This nanobody is aimed at an anti-sigma factor antagonist from Actinomycetes, in a sequence that may be one domain of the full protein. Proteins of this family help control transcription by binding the anti-sigma factors that hold sigma factors in check.

Target sequence: MTAVPTTDLVSIDVTGSAATGVLLTVSGEVDSSTAPRLREVVDAAFADRVPALTVDLDGVTFLDSAGLCVLAGAHRRAAEGGVLLRVVASSRAVIRPLQITGLYDLLAVEHVQPGAGAGAA

Starting design: QVQLQESGGGLVQPGGSLTLSCAASGYTDLIYLTGWFRQAPGKENEGVAAIDLKDGSTTYADSVKGRFTISRDNAKDTVYLRMNSLKPEDTAIYYCASAFLPTESLGGFNYWGQGTQVTVSS

Residues are numbered straight along each chain, not by an antibody scheme. Every structure and every change in binding described here is predicted, not measured.

In the starting model, the nanobody's CDR1 and CDR3 do most of the work. The target offers a helical stretch with Arg37, Glu40, Val41 and Ala44, ending near Asp48, beside a strand carrying Val14 and a loop carrying Ala18. From CDR1, the binder's Tyr27 and Leu30 lie against the helix, Asp29 forms a salt bridge with the target's Arg37, and Tyr32 touches Val14. From CDR3, Phe100 and Leu101 cover the helix's greasy side, Pro102 pairs backbone to backbone with Ala18, Thr103 and Ser105 hydrogen-bond to Asp48, and Tyr111 hydrogen-bonds to Glu40. Lys54 in CDR2 reaches the backbone of Val14. This design is the first current lead.

## Step 1: valine in place of Phe100

What happens when this large aromatic CDR3 residue becomes a small, branched one?

Prediction: binding is far weaker, and the current lead stays. Phe100 rests on the target's Glu40, Val41 and Ala44. With valine, the model no longer settles on a trustworthy placement, so no new contacts can be read. A likely reason is that valine is too small to cover the same surface.

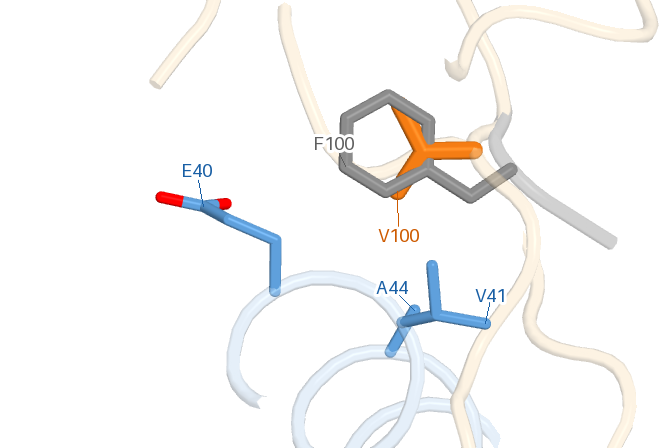
Valine in place of Phe100, with the old side chain gray, the new one orange and the target's Glu40, Val41 and Ala44 blue. Dashes in these pictures mark polar contacts in a single prediction; the discussion ignores those that don't recur across predictions.

## Step 2: four mutations together

What if valine in place of Phe100 is joined by leucine in place of Tyr32, glycine in place of Leu33 and asparagine in place of Asp52?

Prediction: the set is computed to be highly unfavorable, and none of it is kept. Tyr32 touches the target's Val14 and Phe100 covers the helix, while Leu33 and Asp52 have no steady target contact. No reliable pose emerges for the new version. The valine is already unfavorable alone, but the shares of the other three can't be separated.

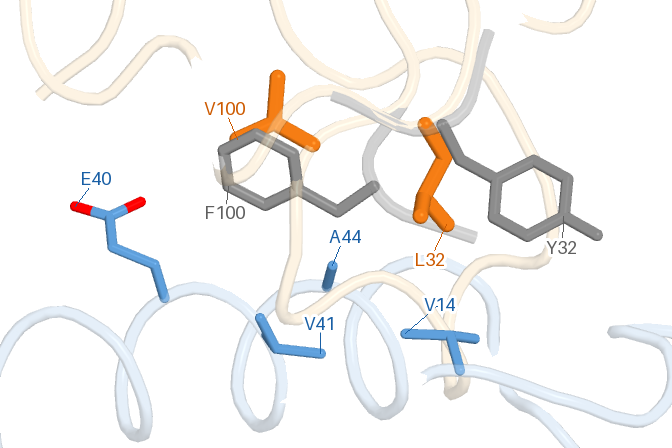
Valine in place of Phe100 and leucine in place of Tyr32, near the target's Val14, Glu40, Val41 and Ala44.

## Step 3: leucine in place of Pro102

Can a flexible greasy residue stand in for this CDR3 proline?

Prediction: the mutation strongly destabilizes the complex, so proline remains. Pro102 meets the target through its backbone, in a hydrogen bond with the backbone of Ala18. The leucine version has no dependable pose. Proline is more rigid than leucine, so a change in the loop's shape may be to blame, though the contacts can't confirm it.

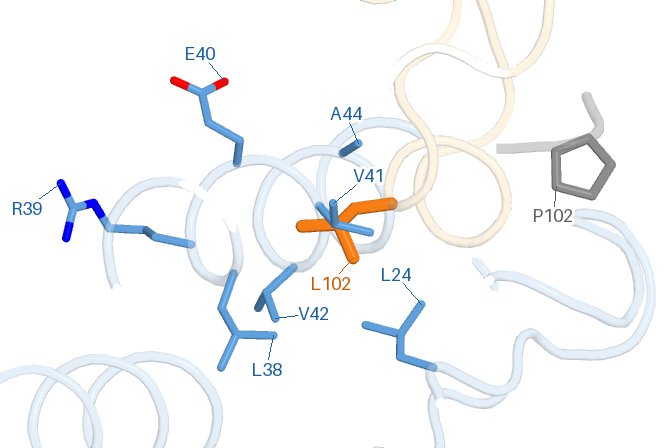
Leucine in place of Pro102, with the target's Leu24, Leu38, Arg39, Glu40, Val41, Val42 and Ala44.

## Step 4: serine in place of Asp29

Does this CDR1 position need its negative charge, or will a small polar residue do?

Prediction: the modelled interaction gets much weaker, and Asp29 stays in the current lead. Asp29 forms a salt bridge with the target's Arg37 and also touches Thr7. Serine is polar but uncharged, so it can't replace that salt bridge, which probably contributes to the loss. The model finds no convincing arrangement with serine.

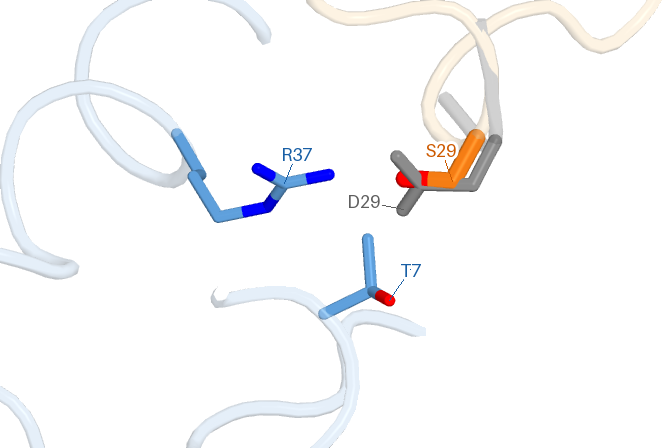
Serine in place of Asp29, near the target's Thr7 and Arg37.

## Step 5: tyrosine in place of Asp29

Could a large aromatic ring at the same position make up for the missing charge?

Prediction: no, binding is again far weaker, and the mutation is dropped. The same salt bridge to the target's Arg37 is at stake, and once more the docked position is too uncertain to interpret. Serine and tyrosine differ greatly in size but both lack a negative charge, which suggests that charge matters here.

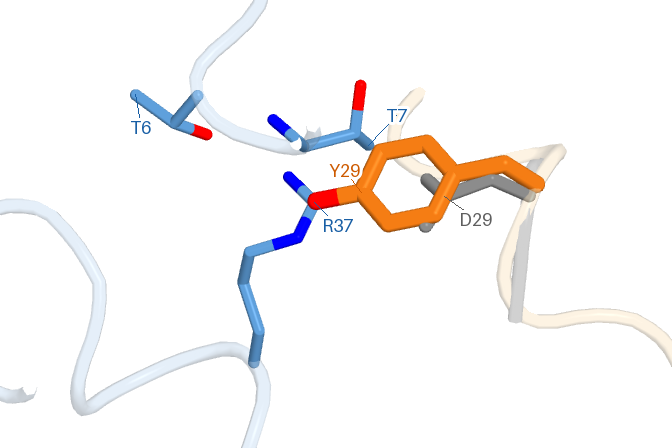
Tyrosine in place of Asp29, near the target's Thr6, Thr7 and Arg37.

## Step 6: arginine in place of Gly108

Gly108 sits in CDR3 and only grazes the target's Asp48. Would a long, positively charged side chain put that spot to use?

Prediction: the mutation is computed to be very unfavorable, and glycine stays. Arg108 does form a salt bridge with the target's Asp48. Yet Thr103 and Ser105 lose their hydrogen bonds to that same residue, and Tyr32 leaves Val14. The new charge pair seems to come at the expense of contacts the loop already makes.

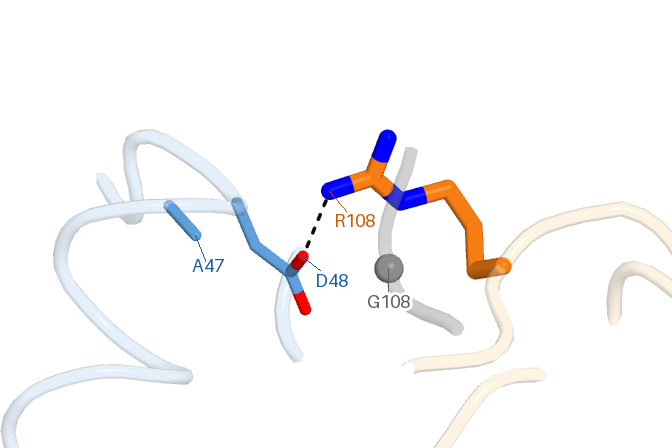
Arginine in place of Gly108, beside the target's Ala47 and Asp48.

## Step 7: leucine in place of Phe100

Back at position 100, what does a flexible greasy residue, between valine and phenylalanine in size, do?

Prediction: binding is stronger, and Leu100 joins the current lead. Leucine keeps the contacts with the target's Glu40, Val41 and Ala44. Around it, Asn110 gains a hydrogen bond to Asp48 while Thr103 and Ser105 lose theirs. Leucine may be large enough to cover the helix while fitting more easily than the ring.

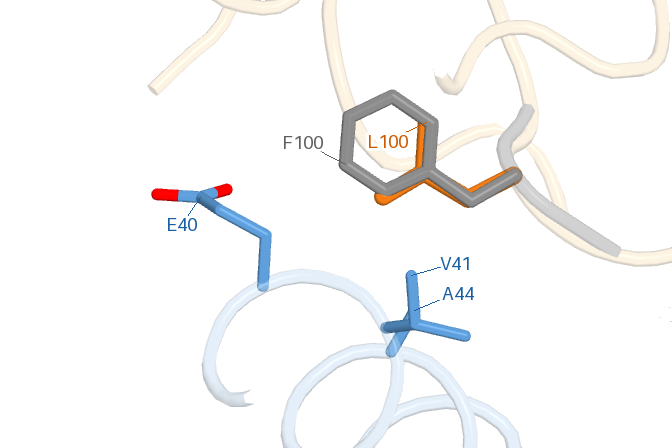
Leucine in place of Phe100, against the target's Glu40, Val41 and Ala44.

## Step 8: another four together

What if tryptophan replaces Leu30, tyrosine replaces Leu100, phenylalanine replaces Leu101 and alanine replaces Tyr111?

Prediction: the combination is expected to destabilize the complex severely, and the current lead is unchanged. These four residues touch the target's helix: Leu30 at Arg37 and Val41, Leu100 at Glu40, Val41 and Ala44, Leu101 at Ala44 and Ala45, and Tyr111 at Glu40. The new set yields no pose worth trusting, and nothing here shows which mutation does the damage.

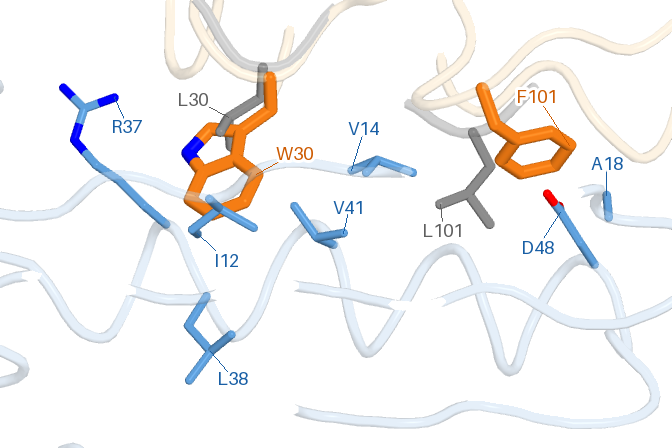
Phenylalanine in place of Leu101 and tryptophan in place of Leu30, near the target's Ile12, Val14, Ala18, Arg37, Leu38, Val41 and Asp48.

## Step 9: phenylalanine in place of Leu101

Taken alone, does a bigger greasy side chain help at this CDR3 position?

Prediction: the modelled interaction gets weaker, so Leu101 stays. Phe101 keeps the target's Ala44 and Ala45 and adds Val14, Val22 and Val41, while Tyr32 loses Val14. More contact does not mean better binding here. The ring's bulk may crowd its neighbors, but the contacts alone don't settle it.

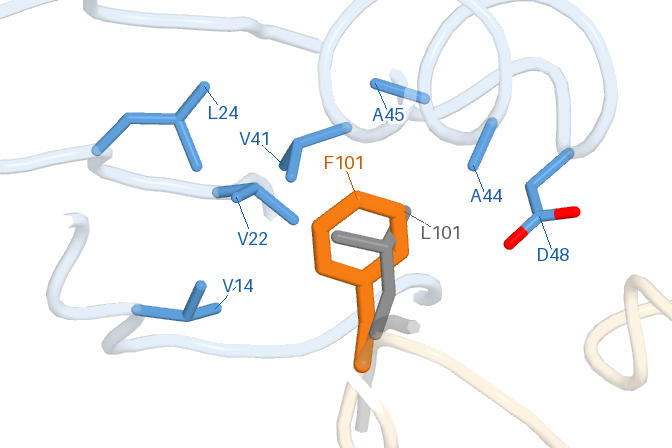
Phenylalanine in place of Leu101, with the target's Val14, Val22, Leu24, Val41, Ala44, Ala45 and Asp48.

## Step 10: arginine in place of Leu100

The target's Glu40 is close to position 100. Can a positive charge take advantage of it?

Prediction: binding is far weaker, and leucine is retained. Leu100 lies against the target's Val41 and Ala44 as well as Glu40, and with arginine the model loses its confident placement. A charged side chain probably suits this largely greasy contact poorly, even with an acidic residue nearby.

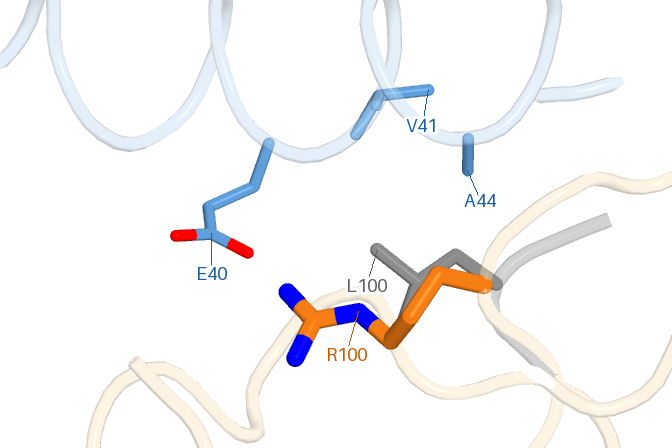
Arginine in place of Leu100, near the target's Glu40, Val41 and Ala44.

## Step 11: tyrosine in place of Lys54

Can an aromatic residue in CDR2 add something?

Prediction: the mutation is strongly unfavorable, and Lys54 stays. In the current lead Lys54 has no steady target contact, although in the starting design it hydrogen-bonds to the backbone of the target's Val14. The tyrosine version gives no interpretable pose, so the contacts leave the size of this loss unexplained.

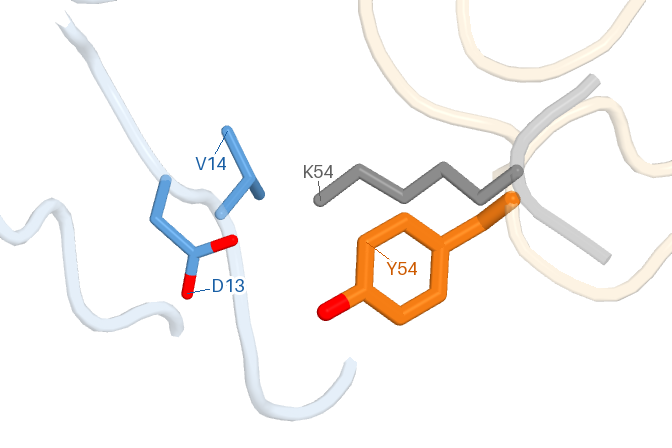
Tyrosine in place of Lys54, near the target's Asp13 and Val14.

## Step 12: arginine in place of Asn110

What does a longer, positively charged side chain do near the end of CDR3?

Prediction: the mutation is computed to be favorable, and Arg110 enters the current lead. Asn110 hydrogen-bonds to the target's Asp48; Arg110 gives that up and lies against Ala44 instead. That swap doesn't obviously explain a gain, though a positive charge in an area with an acidic residue may help.

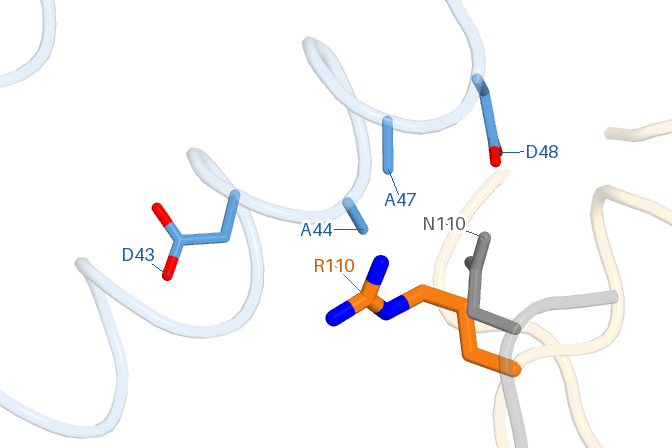
Arginine in place of Asn110, with the target's Asp43, Ala44, Ala47 and Asp48.

## Step 13: four more together

What if tryptophan replaces Tyr27, alanine replaces Leu33, isoleucine replaces Glu104 and phenylalanine replaces Leu106?

Prediction: the set is expected to stabilize the complex, and all four mutations are carried forward. Trp27 keeps the target's Arg37 and Glu40 and adds Pro36. Ile104 meets Ala18 and Ala19, where Glu104 has no steady contact. Positions 33 and 106 touch nothing steadily before or after. Arg110 shifts from Ala44 to Ala47, with a hydrogen bond to its backbone. The added greasy contact may help, but the credit can't be divided.

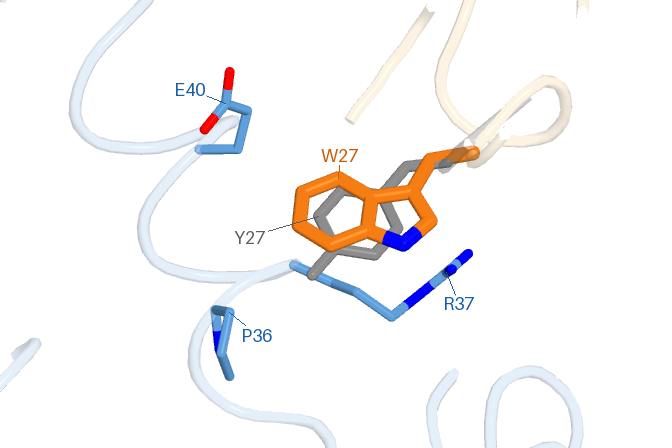
Tryptophan in place of Tyr27, against the target's Pro36, Arg37 and Glu40.

## Step 14: asparagine in place of Arg110

Does the current lead still depend on arginine at position 110?

Prediction: going back to asparagine makes binding weaker, so Arg110 stays. Arg110 forms a salt bridge with the target's Asp48 and hydrogen-bonds to the backbone of Ala47. Asn110 keeps only a hydrogen bond to Asp48, and Tyr111 loses its packing against Glu40. Losing the positive charge is a reasonable explanation.

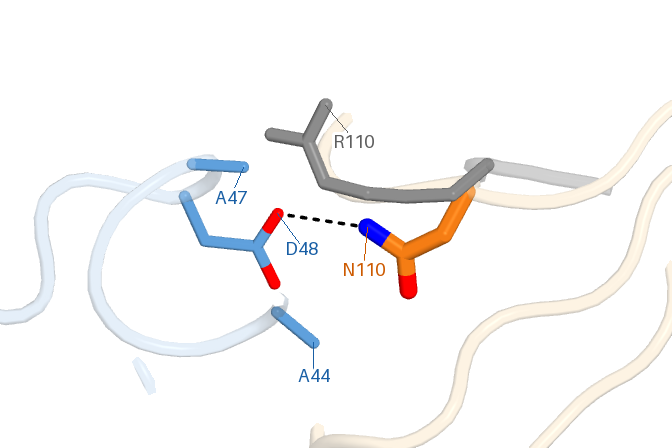
Asparagine in place of Arg110, beside the target's Ala44, Ala47 and Asp48.

## Step 15: glutamate in place of Leu30

The target's Arg37 lies next to Leu30 in CDR1. Is a second acidic partner for it worthwhile?

Prediction: the complex is strongly destabilized, and Leu30 remains. Glu30 does form the salt bridge with the target's Arg37 and still touches Val41, but Tyr111 loses its packing on Glu40. Placing a charge against greasy Val41 may cost more than the salt bridge returns.

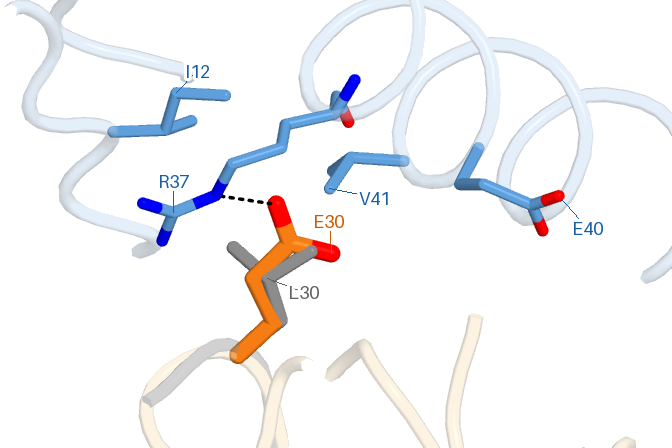
Glutamate in place of Leu30, near the target's Ile12, Arg37, Glu40 and Val41.

## Step 16: phenylalanine in place of Leu101, again

Does the larger ring fare differently now that its surroundings have changed?

Prediction: binding is far weaker, and Leu101 holds its place. Phe101 again reaches the target's Val14, Val22 and Val41 as well as Ala44 and Ala45. This time Leu30 loses Arg37, and Leu100 loses Glu40 and Ala44. That fits the idea that the ring is too bulky and disturbs its neighbors.

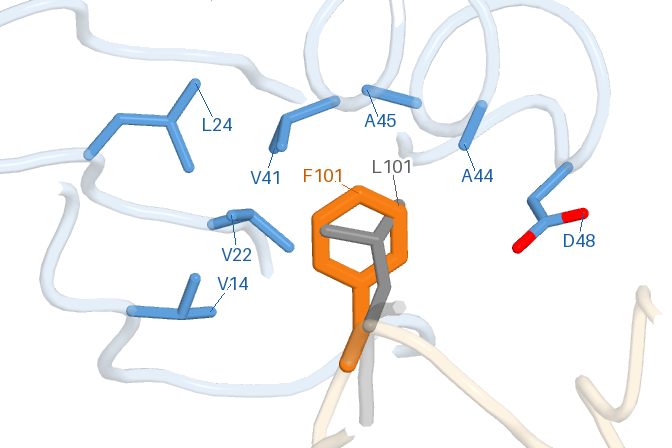
Phenylalanine in place of Leu101 in the later lead, with the target's Val14, Val22, Leu24, Val41, Ala44, Ala45 and Asp48.

## Step 17: arginine in place of Leu101

And if position 101 becomes charged?

Prediction: the modelled interaction gets much weaker, so leucine stays. Leu101 sits on the target's Ala44 and Ala45, two small greasy residues that offer a charge no partner. No well-defined pose appears for arginine, and this mismatch is a plausible cause.

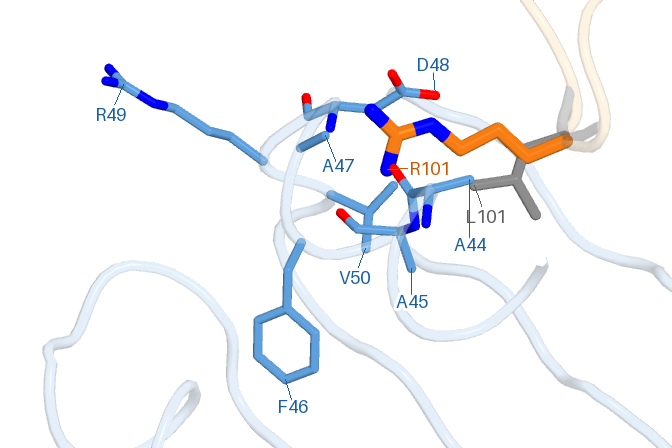
Arginine in place of Leu101, near the target's Ala44, Ala45, Phe46, Ala47, Asp48, Arg49 and Val50.

## Step 18: phenylalanine in place of Gly108

Can a large uncharged side chain make use of the glycine position?

Prediction: the mutation is unfavorable, and Gly108 stays. Phe108 gains contact with the target's Ala18 and Asp48, but Arg110 loses Ala47, including the hydrogen bond to its backbone, and Leu100 loses Val41. As with arginine here, new contacts come with losses elsewhere, perhaps because any bulk disturbs the loop.

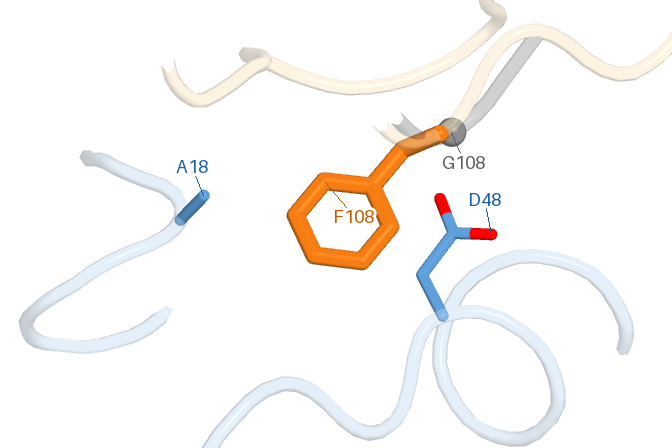
Phenylalanine in place of Gly108, beside the target's Ala18 and Asp48.

## The overall best

The best design is the lead from step 13. It carries Trp27, Ala33, Leu100, Ile104, Phe106 and Arg110, and its predicted binding is far stronger than the starting design's.

Final design: QVQLQESGGGLVQPGGSLTLSCAASGWTDLIYATGWFRQAPGKENEGVAAIDLKDGSTTYADSVKGRFTISRDNAKDTVYLRMNSLKPEDTAIYYCASALLPTISFGGFRYWGQGTQVTVSS

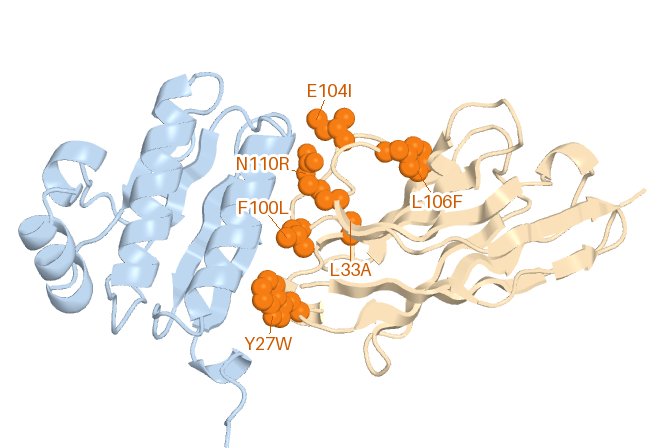
The whole final complex, with the target pale blue, the binder pale orange and the side chains that differ from the start as orange spheres.

## What this target wants from a binder

The predictions favor a greasy CDR3 center against the target's helix. Position 100 does best with leucine: phenylalanine is workable, while valine and arginine are strongly disfavored. Position 101 also prefers leucine, since phenylalanine touches more of the target yet scores worse in both settings, and arginine fails badly.

Charge helps where it meets an opposite charge without displacing greasy contact. Asp29 suits the target's Arg37, and neither serine nor tyrosine replaces it. Arg110 suits the area around Asp48 better than asparagine. But a salt bridge alone is no guarantee: Glu30 and Arg108 each form one and still come out far worse. Leucine is the best choice seen at position 30.

Keep Gly108 small and Pro102 as proline, and leave Lys54 alone, though the reason there is unclear. Trp27 and Ile104 add greasy contact at the edges, but they are only tested together with Ala33 and Phe106, so their separate value remains open. Above all, the predictions warn against counting contacts: a new one is worth having only if its neighbors keep theirs.